# Substitutions in an antibody Fv directed at a Hypocreales L-PSP-like protein

The target is an endoribonuclease L-PSP/chorismate mutase-like protein from Hypocreales: MSSKQPVNRANFSSPLFSEAIIHNGLVYCSGKIGKDPKTGKLVGDDVAEQTKAALNLLASVLQAAGSDLTKMLKCNIFLTNMSDFAAMNAAYTAIVPDPKPARICVSVSDLGLGAKIEIDCIAIVQDAGYD

The starting binder is an antibody Fv: VH: EVQLVQSGAEVKKPGESLRISCKGSGYDALVPEIEWVRQMPGKGLEWMGDIDYLLDKATYSPSFQGHVTISADKSISTAYLQWSSLKASDTAMYYCARLVEIRGKYYAYWGQGTLVTVSS VL: DIVMTQTPLSLPVTPGEPASISCKSSQSLYNKYNNKNYLTWYLQKPGQSPQLLIYWRPNRASGVPDRFSGSGSGTDFTLKISRVEAEDVGVYYCQNIGSPPPTFGQGTKLEIK

Folding the sequences together gives this model.
Amino acid sequence: MSSKQPVNRANFSSPLFSEAIIHNGLVYCSGKIGKDPKTGKLVGDDVAEQTKAALNLLASVLQAAGSDLTKMLKCNIFLTNMSDFAAMNAAYTAIVPDPKPARICVSVSDLGLGAKIEIDCIAIVQDAGYD
Amino acid sequence: EVQLVQSGAEVKKPGESLRISCKGSGYDALVPEIEWVRQMPGKGLEWMGDIDYLLDKATYSPSFQGHVTISADKSISTAYLQWSSLKASDTAMYYCARLVEIRGKYYAYWGQGTLVTVSS
Amino acid sequence: DIVMTQTPLSLPVTPGEPASISCKSSQSLYNKYNNKNYLTWYLQKPGQSPQLLIYWRPNRASGVPDRFSGSGSGTDFTLKISRVEAEDVGVYYCQNIGSPPPTFGQGTKLEIK
Repeated sequence: MSSKQPVNRANFSSPLFSEAIIHNGLVYCSGKIGKDPKTGKLVGDDVAEQTKAALNLLASVLQAAGSDLTKMLKCNIFLTNMSDFAAMNAAYTAIVPDPKPARICVSVSDLGLGAKIEIDCIAIVQDAGYD
Repeated sequence: EVQLVQSGAEVKKPGESLRISCKGSGYDALVPEIEWVRQMPGKGLEWMGDIDYLLDKATYSPSFQGHVTISADKSISTAYLQWSSLKASDTAMYYCARLVEIRGKYYAYWGQGTLVTVSS
Repeated sequence: DIVMTQTPLSLPVTPGEPASISCKSSQSLYNKYNNKNYLTWYLQKPGQSPQLLIYWRPNRASGVPDRFSGSGSGTDFTLKISRVEAEDVGVYYCQNIGSPPPTFGQGTKLEIK
């Protein structure tokens, strides 16, 4: 039985969690809010821009795991306001390739940094070979 | 296999515009960041900036901010480096690169370079 | 920006002898949570694009001979070549890859004397 493998990008540092874990041909990604990867701040107040940024961060973590957005199986979406649902979906469908993963979208009372959206995912890792 | 193929050498005069290209293959265009690196004749490597295809957003080294434009057309997996008005000091070799960590290993893919010569 | 300082800038060597190149960063490149030093070494052979030699200090890139090794941690890093061969001629660069922007050292030109 293989042990779980952490995936953390160069600029990620946390005593609390890994950016992702690989086990048994799957990668389990931690949630991402819509940060600009260069500044570390929210990209802005627009949920569509935050959705693009969150998906970009997930795509970067998936790449580090040997996966990509086309291999997502499940996507969890958390909004602070369901009135943003349509704008989020427009950005999401423009970025996430077909076939779309299984998905849930729910509202929550608060997210880090006052973000409007947080997204996590589970994806296939095609090369599951380990030492 | 990841490959980066750059446009051919250019000979230009000061004040002319120029756009050089870097076409990639063997990777998912939805994710890639492409870096640009300058090497002046007889000098070292200088990081110029990068482009994130998904965000369509360039980041520049302070030394190059406002002097070049970095852009991309993700539909054809191509990054661009552009000058609106060349100077003789822009004479250099320009490389594109894809520098990426995958599963604990680091990979560096470099284009073959584009020699730009600017002379009066 | 993190300044990467290489010494020496010119390194003439006799074939078969060892060589050593130092790289110092102005800030630590060590990440304690994943135990990695975010530095790479490149060789640029005459007329060629840079090629990756070493990443995160101890790891050799695919196809790189075991006579190349990296050591050091934090702010002080060393590239060693145990026995220099004629094909090792070129310019060696270290690069910060831990903190944007990803700055290069000035380069060390290795020549056969």

Binder residues carry the prefix H: (heavy chain) or L: (light chain), and target residues have none. Numbering is sequential along each chain and follows no antibody scheme. All structures and binding outcomes here are computed, not measured.

The site includes a helical face bearing Asn56, Ala59 and Gln63, with Ile95 nearby. In the starting design, CDR-H2 gathers around Asn56, CDR-H3 meets Gln63 to Gly66, and CDR-H1 lies by Gln63 and Asp68. CDR-L1 rests on the loop from Ala10 to Pro15. Each trial is compared with its parent, the best design so far.

Trial 1. H:L55K + L:Y38F is flagged as probably looser than the parent in predicted binding. In the parent, H:Leu55 lies against Pro37 and Asn56, and L:Tyr38 against Ala10. The variant adds a charge at one contact and removes a hydroxyl at the other, but it cannot be placed reliably on the target, so the cause is unresolved. The starting design remains the parent.

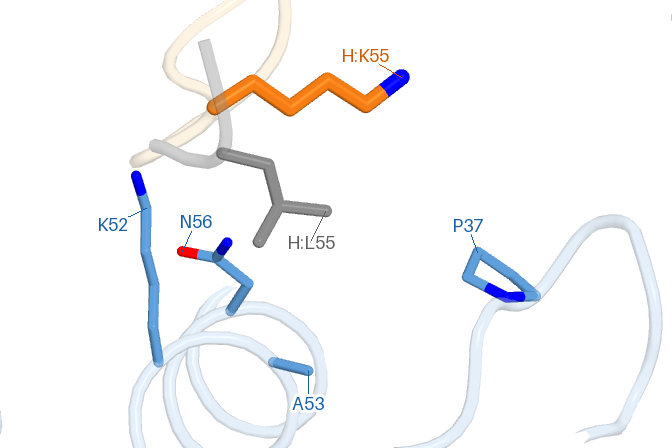
H:L55K is shown with the old side chain in gray, the new one in orange, and target residues Pro37, Lys52, Ala53 and Asn56 in blue. Throughout, dashed lines are the polar contacts of just the one model drawn; a bond that most other predictions lack is treated as absent in the text.

Trial 2. Swapping in H:D52N + L:N34S is predicted to make the Fv a stronger binder. H:Asn52 keeps the aspartate's hydrogen bond to Asn56 without its charge, while L:Ser34 gives up a marginal contact with Asn8. Elsewhere, H:Tyr107 and H:Tyr109 settle against Tyr130 in the target's C-terminal tail, and H:Val31 leaves Gln63. The new aromatic packing may contribute, though neither substitution can be credited alone. Both are carried forward.

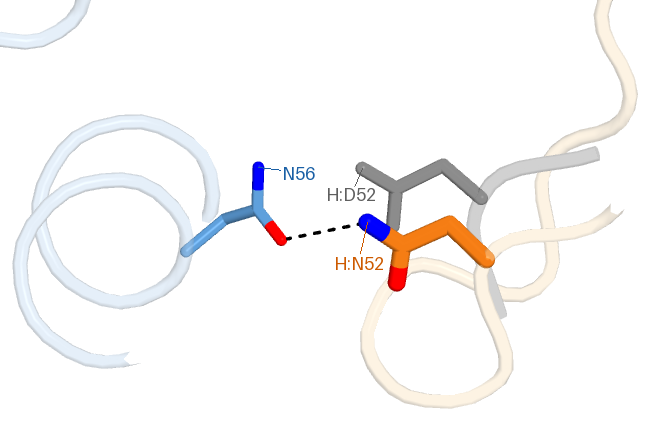
H:D52N is shown beside target residue Asn56.

Trial 3. The modelled complex bearing H:L54I + L:Y33N is likely tighter than that of the parent. H:Ile54 covers Asn56 and Ile95 as leucine does, with its branch closer to the backbone. L:Asn33 touches only Ser13, where tyrosine spans Ser13 to Pro15. H:Arg103 trades a hydrogen bond to Gln5 for one to the Ala65 backbone, and H:Asp50 loses its salt bridge with Lys38. These contacts do not readily explain the gain. Both substitutions are kept.

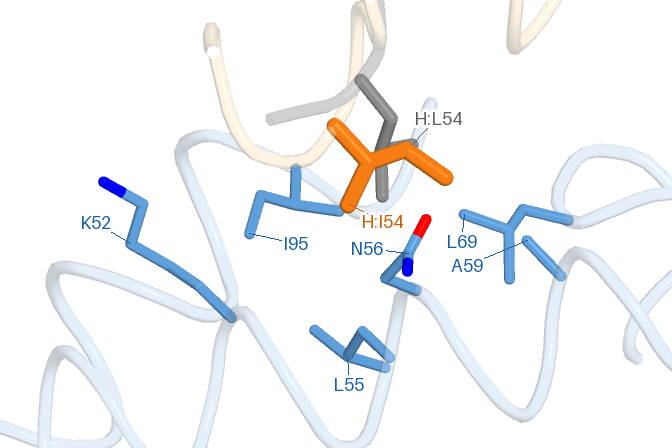
H:L54I is shown among target residues including Asn56, Ala59, Leu69 and Ile95.

Trial 4. H:I54K + H:I102L is expected to weaken binding greatly. The parent sets H:Ile54 against Asn56 and Ile95, and H:Ile102 against Tyr130, whereas the variant has no dependable binding geometry. Placing a charged amine beside nonpolar Ile95 is plausibly more costly than exchanging isoleucine for its isomer, but the two effects are not separated. The parent is retained.

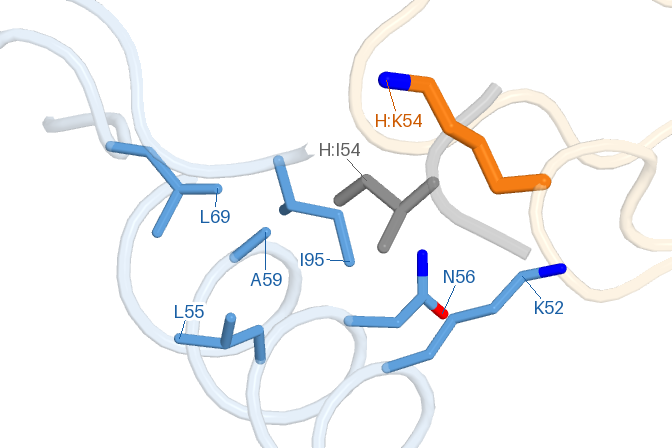
H:I54K is shown with target residues including Lys52, Asn56 and Ile95.

Trial 5. The H:N52S + H:R103V mutant should, by prediction, bind less avidly than the parent. H:Ser52 still hydrogen-bonds to Asn56. H:Val103 preserves the main-chain hydrogen bond with Ala64 and the packing against Ala65, but lacks arginine's reach to Ile22 and its hydrogen bond to the Ala65 backbone. H:Tyr109 also loses a bond to the Tyr130 backbone. Short, branched valine may fit this spot poorly, although the serine could also be responsible. Neither is kept.

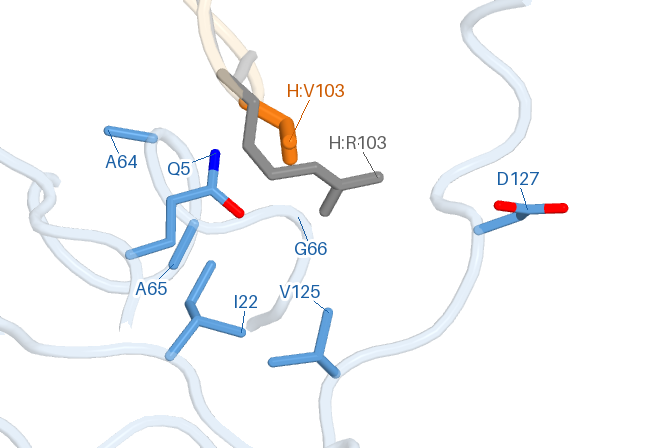
H:R103V is shown with target residues including Ile22, Ala64, Ala65 and Asp127.

Trial 6. For the H:P32L + L:Y38F variant, computed binding probably improves. H:Pro32 only grazes Gln63, whereas leucine extends onto both Ala59 and Gln63, giving the helix a nonpolar cover. L:Phe38 keeps Ala10 and adds Asn11. H:Glu101 also gains packing and a hydrogen bond to the backbone at Ala10, and H:Leu30 reaches Asp68. Closer fit on both helix and loop is a reasonable explanation. Both substitutions are carried forward, and the presence of L:Y38F here suggests that H:L55K is the liability in trial 1.

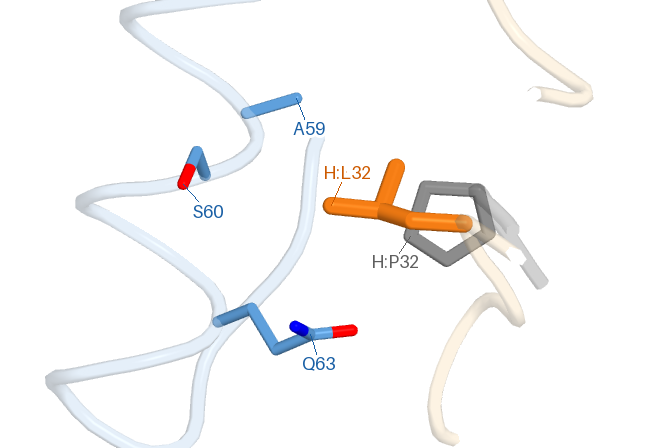
H:P32L is shown beside target residues Ala59, Ser60 and Gln63.

Trial 7. H:N52D + H:I102V is flagged as probably indistinguishable from the parent in predicted binding. Aspartate maintains the hydrogen bond to Asn56, and the smaller valine still meets Tyr130. The salt bridge from H:Asp50 to Lys38 returns, while H:Tyr27 leaves Gly129. Restoring the charge at H:52 carries no evident cost in this pair, which cautions against attributing trial 2 to its removal. The parent is unchanged.

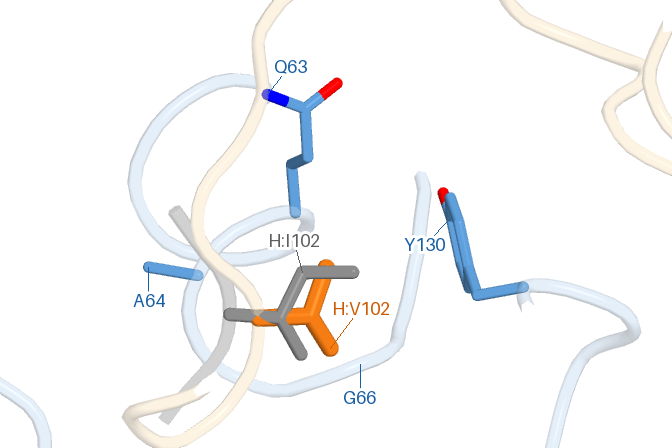
H:I102V is shown with target residues Gln63, Ala64, Gly66 and Tyr130.

Trial 8. Swapping in H:I54D + L:S62V is predicted to leave the Fv a much weaker binder. H:Asp54 loses Ile95 and only skims Asn56 and Ala59, while L:Val62 gives up a faint contact with Asp131. Around Ala10, the packing of H:Glu101 and a hydrogen bond from L:Ser34 also disappear. Together with trial 4, this suggests that the patch by Ile95 tolerates neither sign of charge, perhaps because a charged group must shed water there without compensation. The variant is dropped.

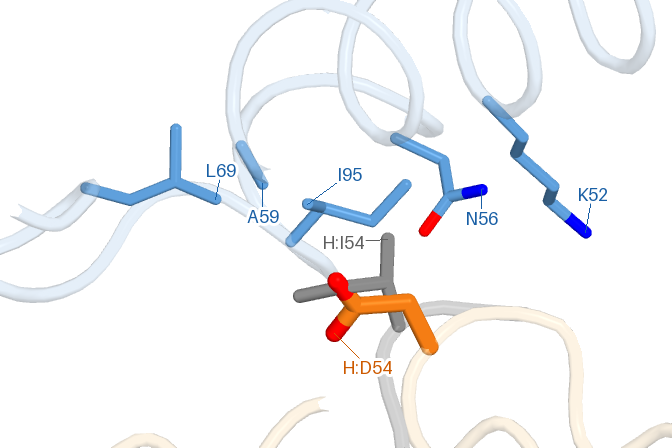
H:I54D is shown with target residues including Asn56, Ala59 and Ile95.

Trial 9. The modelled complex bearing H:D28S + H:I54V is likely no different in strength from that of the parent. H:Val54 retains Asn56 and Ile95, so a slightly smaller aliphatic side chain appears sufficient. H:Ser28 gives up the aspartate's glancing contacts with Asp68 and Lys71. Packing of H:Tyr27 on Gly129 and of H:Ile102 on Tyr130 also lapses, with no net penalty. Neither substitution is adopted.

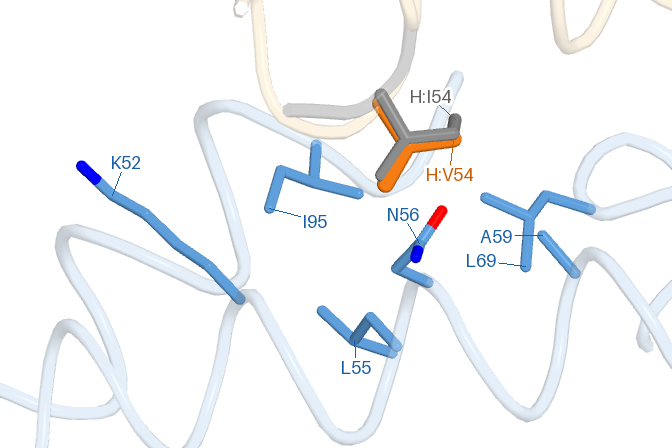
H:I54V is shown with target residues including Asn56, Leu69 and Ile95.

Trial 10. H:L30M + H:I102V + H:R103L is expected to improve binding. H:Met30 keeps the contacts with Asp68 and Leu69, and H:Val102 stays on Tyr130. H:Leu103 loses arginine's Ile22 contact and Asp127 salt bridge but holds the main-chain bond with Ala64 and the packing against Ala65, so the positive charge appears dispensable. In addition, H:Val100 now meets Tyr130, and H:Tyr109 hydrogen-bonds to the Asp131 backbone. The gain may reflect better seating of CDR-H3 against the tail. All three substitutions are carried forward, with their separate shares unknown.

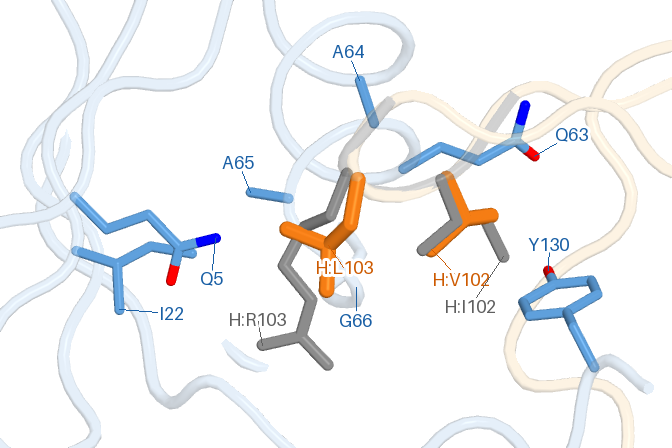
H:R103L + H:I102V is shown with target residues including Ile22, Ala64, Ala65 and Tyr130.

Trial 11. The H:L32R + H:Y107W mutant is predicted to bind less avidly than the parent. H:Arg32 touches Ser60 in place of Ala59 and Gln63. H:Trp107 keeps the tyrosine's contacts with Tyr130 and Asp131, although H:Tyr109 loses its bond to Asp131. A long, charged side chain is probably a poor substitute for leucine over the methyl group of Ala59, but a cost from the larger tryptophan ring cannot be excluded. The parent stands.

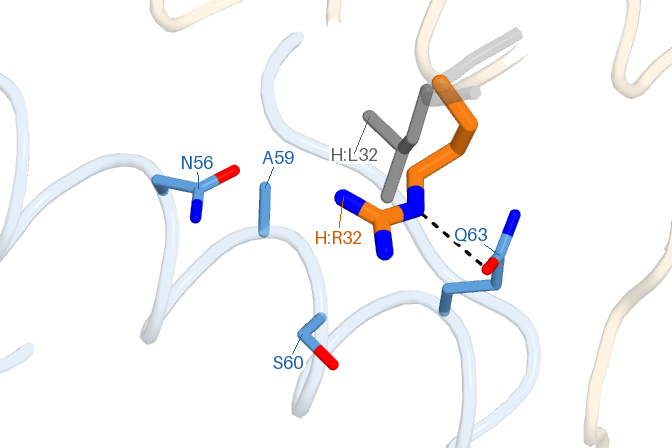
H:L32R is shown beside target residues Asn56, Ala59, Ser60 and Gln63.

Trial 12. For the H:Y27F + H:L55I + H:Y109V variant, computed binding probably deteriorates. H:Phe27 firms up a marginal contact with Ala128, and H:Ile55 meets Lys52 and Asn56 just as leucine does. H:Val109 still touches Tyr130 but has neither the aromatic ring nor the hydrogen bond to the Asp131 backbone. Reduced coverage of the tail is one plausible cause, and altered branching at H:55 is another. None of the three is kept.

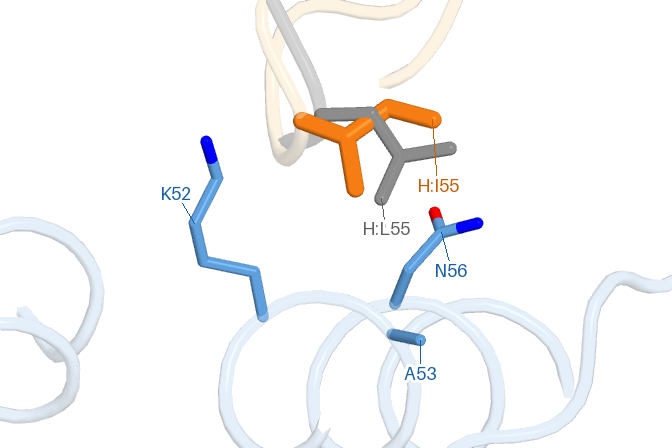
H:L55I is shown beside target residues Lys52, Ala53 and Asn56.

Trial 13. H:L99Q + H:A108I is flagged as probably equivalent to the parent in predicted binding. Neither CDR-H3 position engages the target consistently before or after substitution, which may explain the tolerance of added polarity and bulk. H:Tyr109 again loses its hydrogen bond to Asp131, so that loss alone is unlikely to account for trials 11 and 12. The parent is retained.

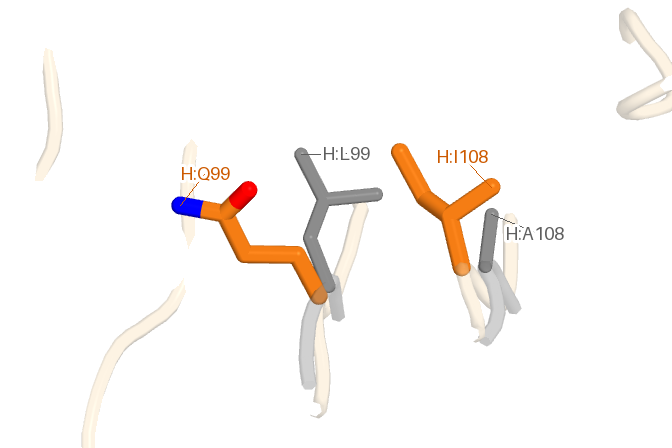
H:L99Q + H:A108I is shown with no target residue close enough to be drawn.

Trial 14. Swapping in H:M30S + H:V102N is predicted to leave an equally good binder. H:Ser30 gives up packing against Asp68 and Leu69 but bonds to Gln63 through its own backbone. H:Asn102 remains on Tyr130 and adds a hydrogen bond to the Gln63 backbone, while L:Ser62 gains one to the Asp131 backbone. New polar contacts may therefore offset the lost methionine packing. The substitutions are not carried forward.

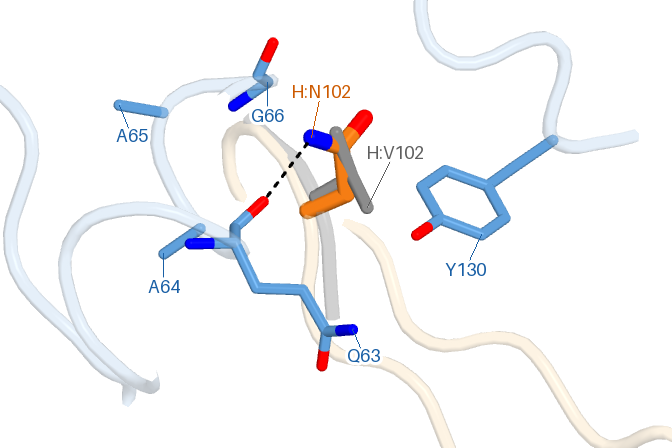
H:V102N is shown with target residues including Gln63, Ala64 and Tyr130.

Trial 15. The modelled complex bearing H:L32M + H:R98V is likely looser than that of the parent. H:Arg98 hydrogen-bonds to both Gln63 and Tyr130, linking helix and tail, whereas the short, nonpolar valine makes no lasting contact. H:Met32 keeps Ala59 but shifts from Gln63 to Ser60, and H:Met30 leaves Leu69. Both substitutions withdraw a contact from Gln63, so either could contribute, with the lost arginine bridge a likely factor. The parent is unchanged.

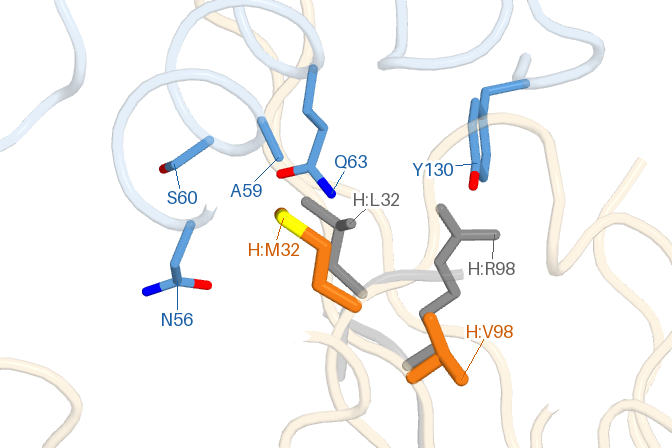
H:L32M + H:R98V is shown with target residues including Ala59, Ser60, Gln63 and Tyr130.

Trial 16. H:Y27F + H:L55M is expected to leave binding as it is. The ring at H:27 stays peripheral, brushing Tyr130 instead of Ala128 and Gly129. H:Met55 keeps Lys52 and Asn56 and adds Ala53, so a flexible nonpolar chain seems able to replace leucine. H:Tyr109 loses its Asp131 bond. The apparent tolerance of H:Y27F points to H:L55I or H:Y109V as the cost in trial 12. The parent stands.

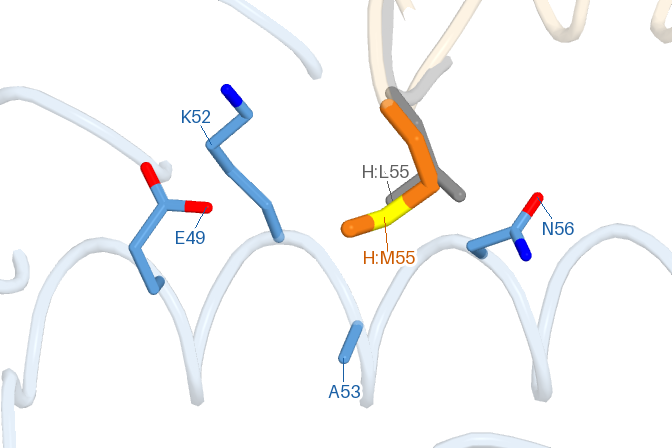
H:L55M is shown beside target residues Glu49, Lys52, Ala53 and Asn56.

Trial 17. The H:I54Y + H:L103K mutant should, by prediction, bind less avidly than the parent. H:Tyr54 keeps Asn56 and Ile95 and extends to Ala59 and Leu69, but neighboring H:Leu55 loses Asn56. H:Lys103 preserves leucine's contacts with Ala64 and Ala65. The ring may crowd CDR-H2, or the lysine may suit its surroundings less well than leucine, and the contacts do not settle which. Neither substitution is kept.

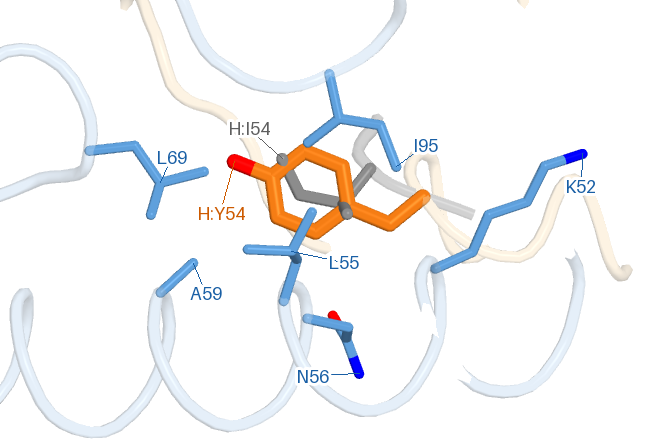
H:I54Y is shown with target residues including Asn56, Ala59, Leu69 and Ile95.

The best design overall is that of trial 10, which has a confidently modelled interface and is predicted to bind far better than the start. It carries H:L30M + H:P32L + H:D52N + H:L54I + H:I102V + H:R103L + L:Y33N + L:N34S + L:Y38F.

Its sequence is: VH: EVQLVQSGAEVKKPGESLRISCKGSGYDAMVLEIEWVRQMPGKGLEWMGDINYILDKATYSPSFQGHVTISADKSISTAYLQWSSLKASDTAMYYCARLVEVLGKYYAYWGQGTLVTVSS VL: DIVMTQTPLSLPVTPGEPASISCKSSQSLYNKNSNKNFLTWYLQKPGQSPQLLIYWRPNRASGVPDRFSGSGSGTDFTLKISRVEAEDVGVYYCQNIGSPPPTFGQGTKLEIK

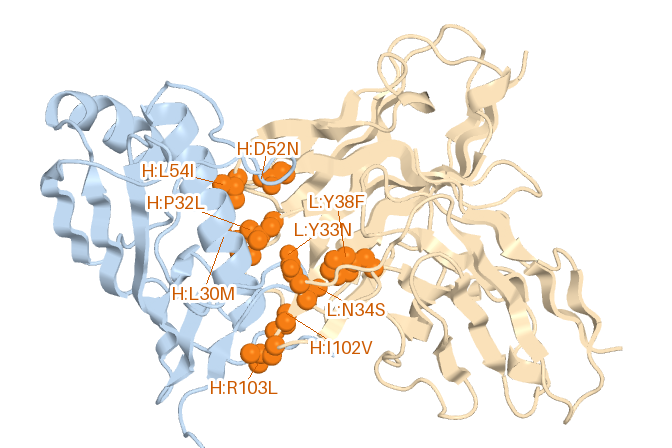
The whole final complex is shown with the target in pale blue, the binder in pale orange, and side chains that differ from the start as orange spheres.

Along the target's helical face, the predictions favor medium-sized nonpolar side chains: isoleucine or valine at H:54 against Asn56 and Ile95, leucine or methionine at H:55 against Lys52 and Asn56, and leucine at H:32 over Ala59 and Gln63. The helix's amide side chains are best met by hydrogen-bonding partners, with asparagine or aspartate at H:52 for Asn56 and H:Arg98 bridging Gln63 to Tyr130. At H:103, the bond to Ala64 comes from the main chain, and leucine serves without a charge.

On the flanks, the favored design surrounds Tyr130 with H:Val100, H:Val102, H:Tyr107 and H:Tyr109, and holds the Ala10 loop with H:Glu101, L:Ser34, L:Phe38 and L:Trp56. Positions H:27, H:28, H:30, H:99, H:102 and H:108 appear more permissive.

The predictions argue most strongly against a charge of either sign at H:54. They also disfavor variants with a positive charge at H:32 or H:55, with valine at H:98, H:103 or H:109, or with tyrosine at H:54 alongside lysine at H:103. Each of these preferences is inferred from substitutions made in combination.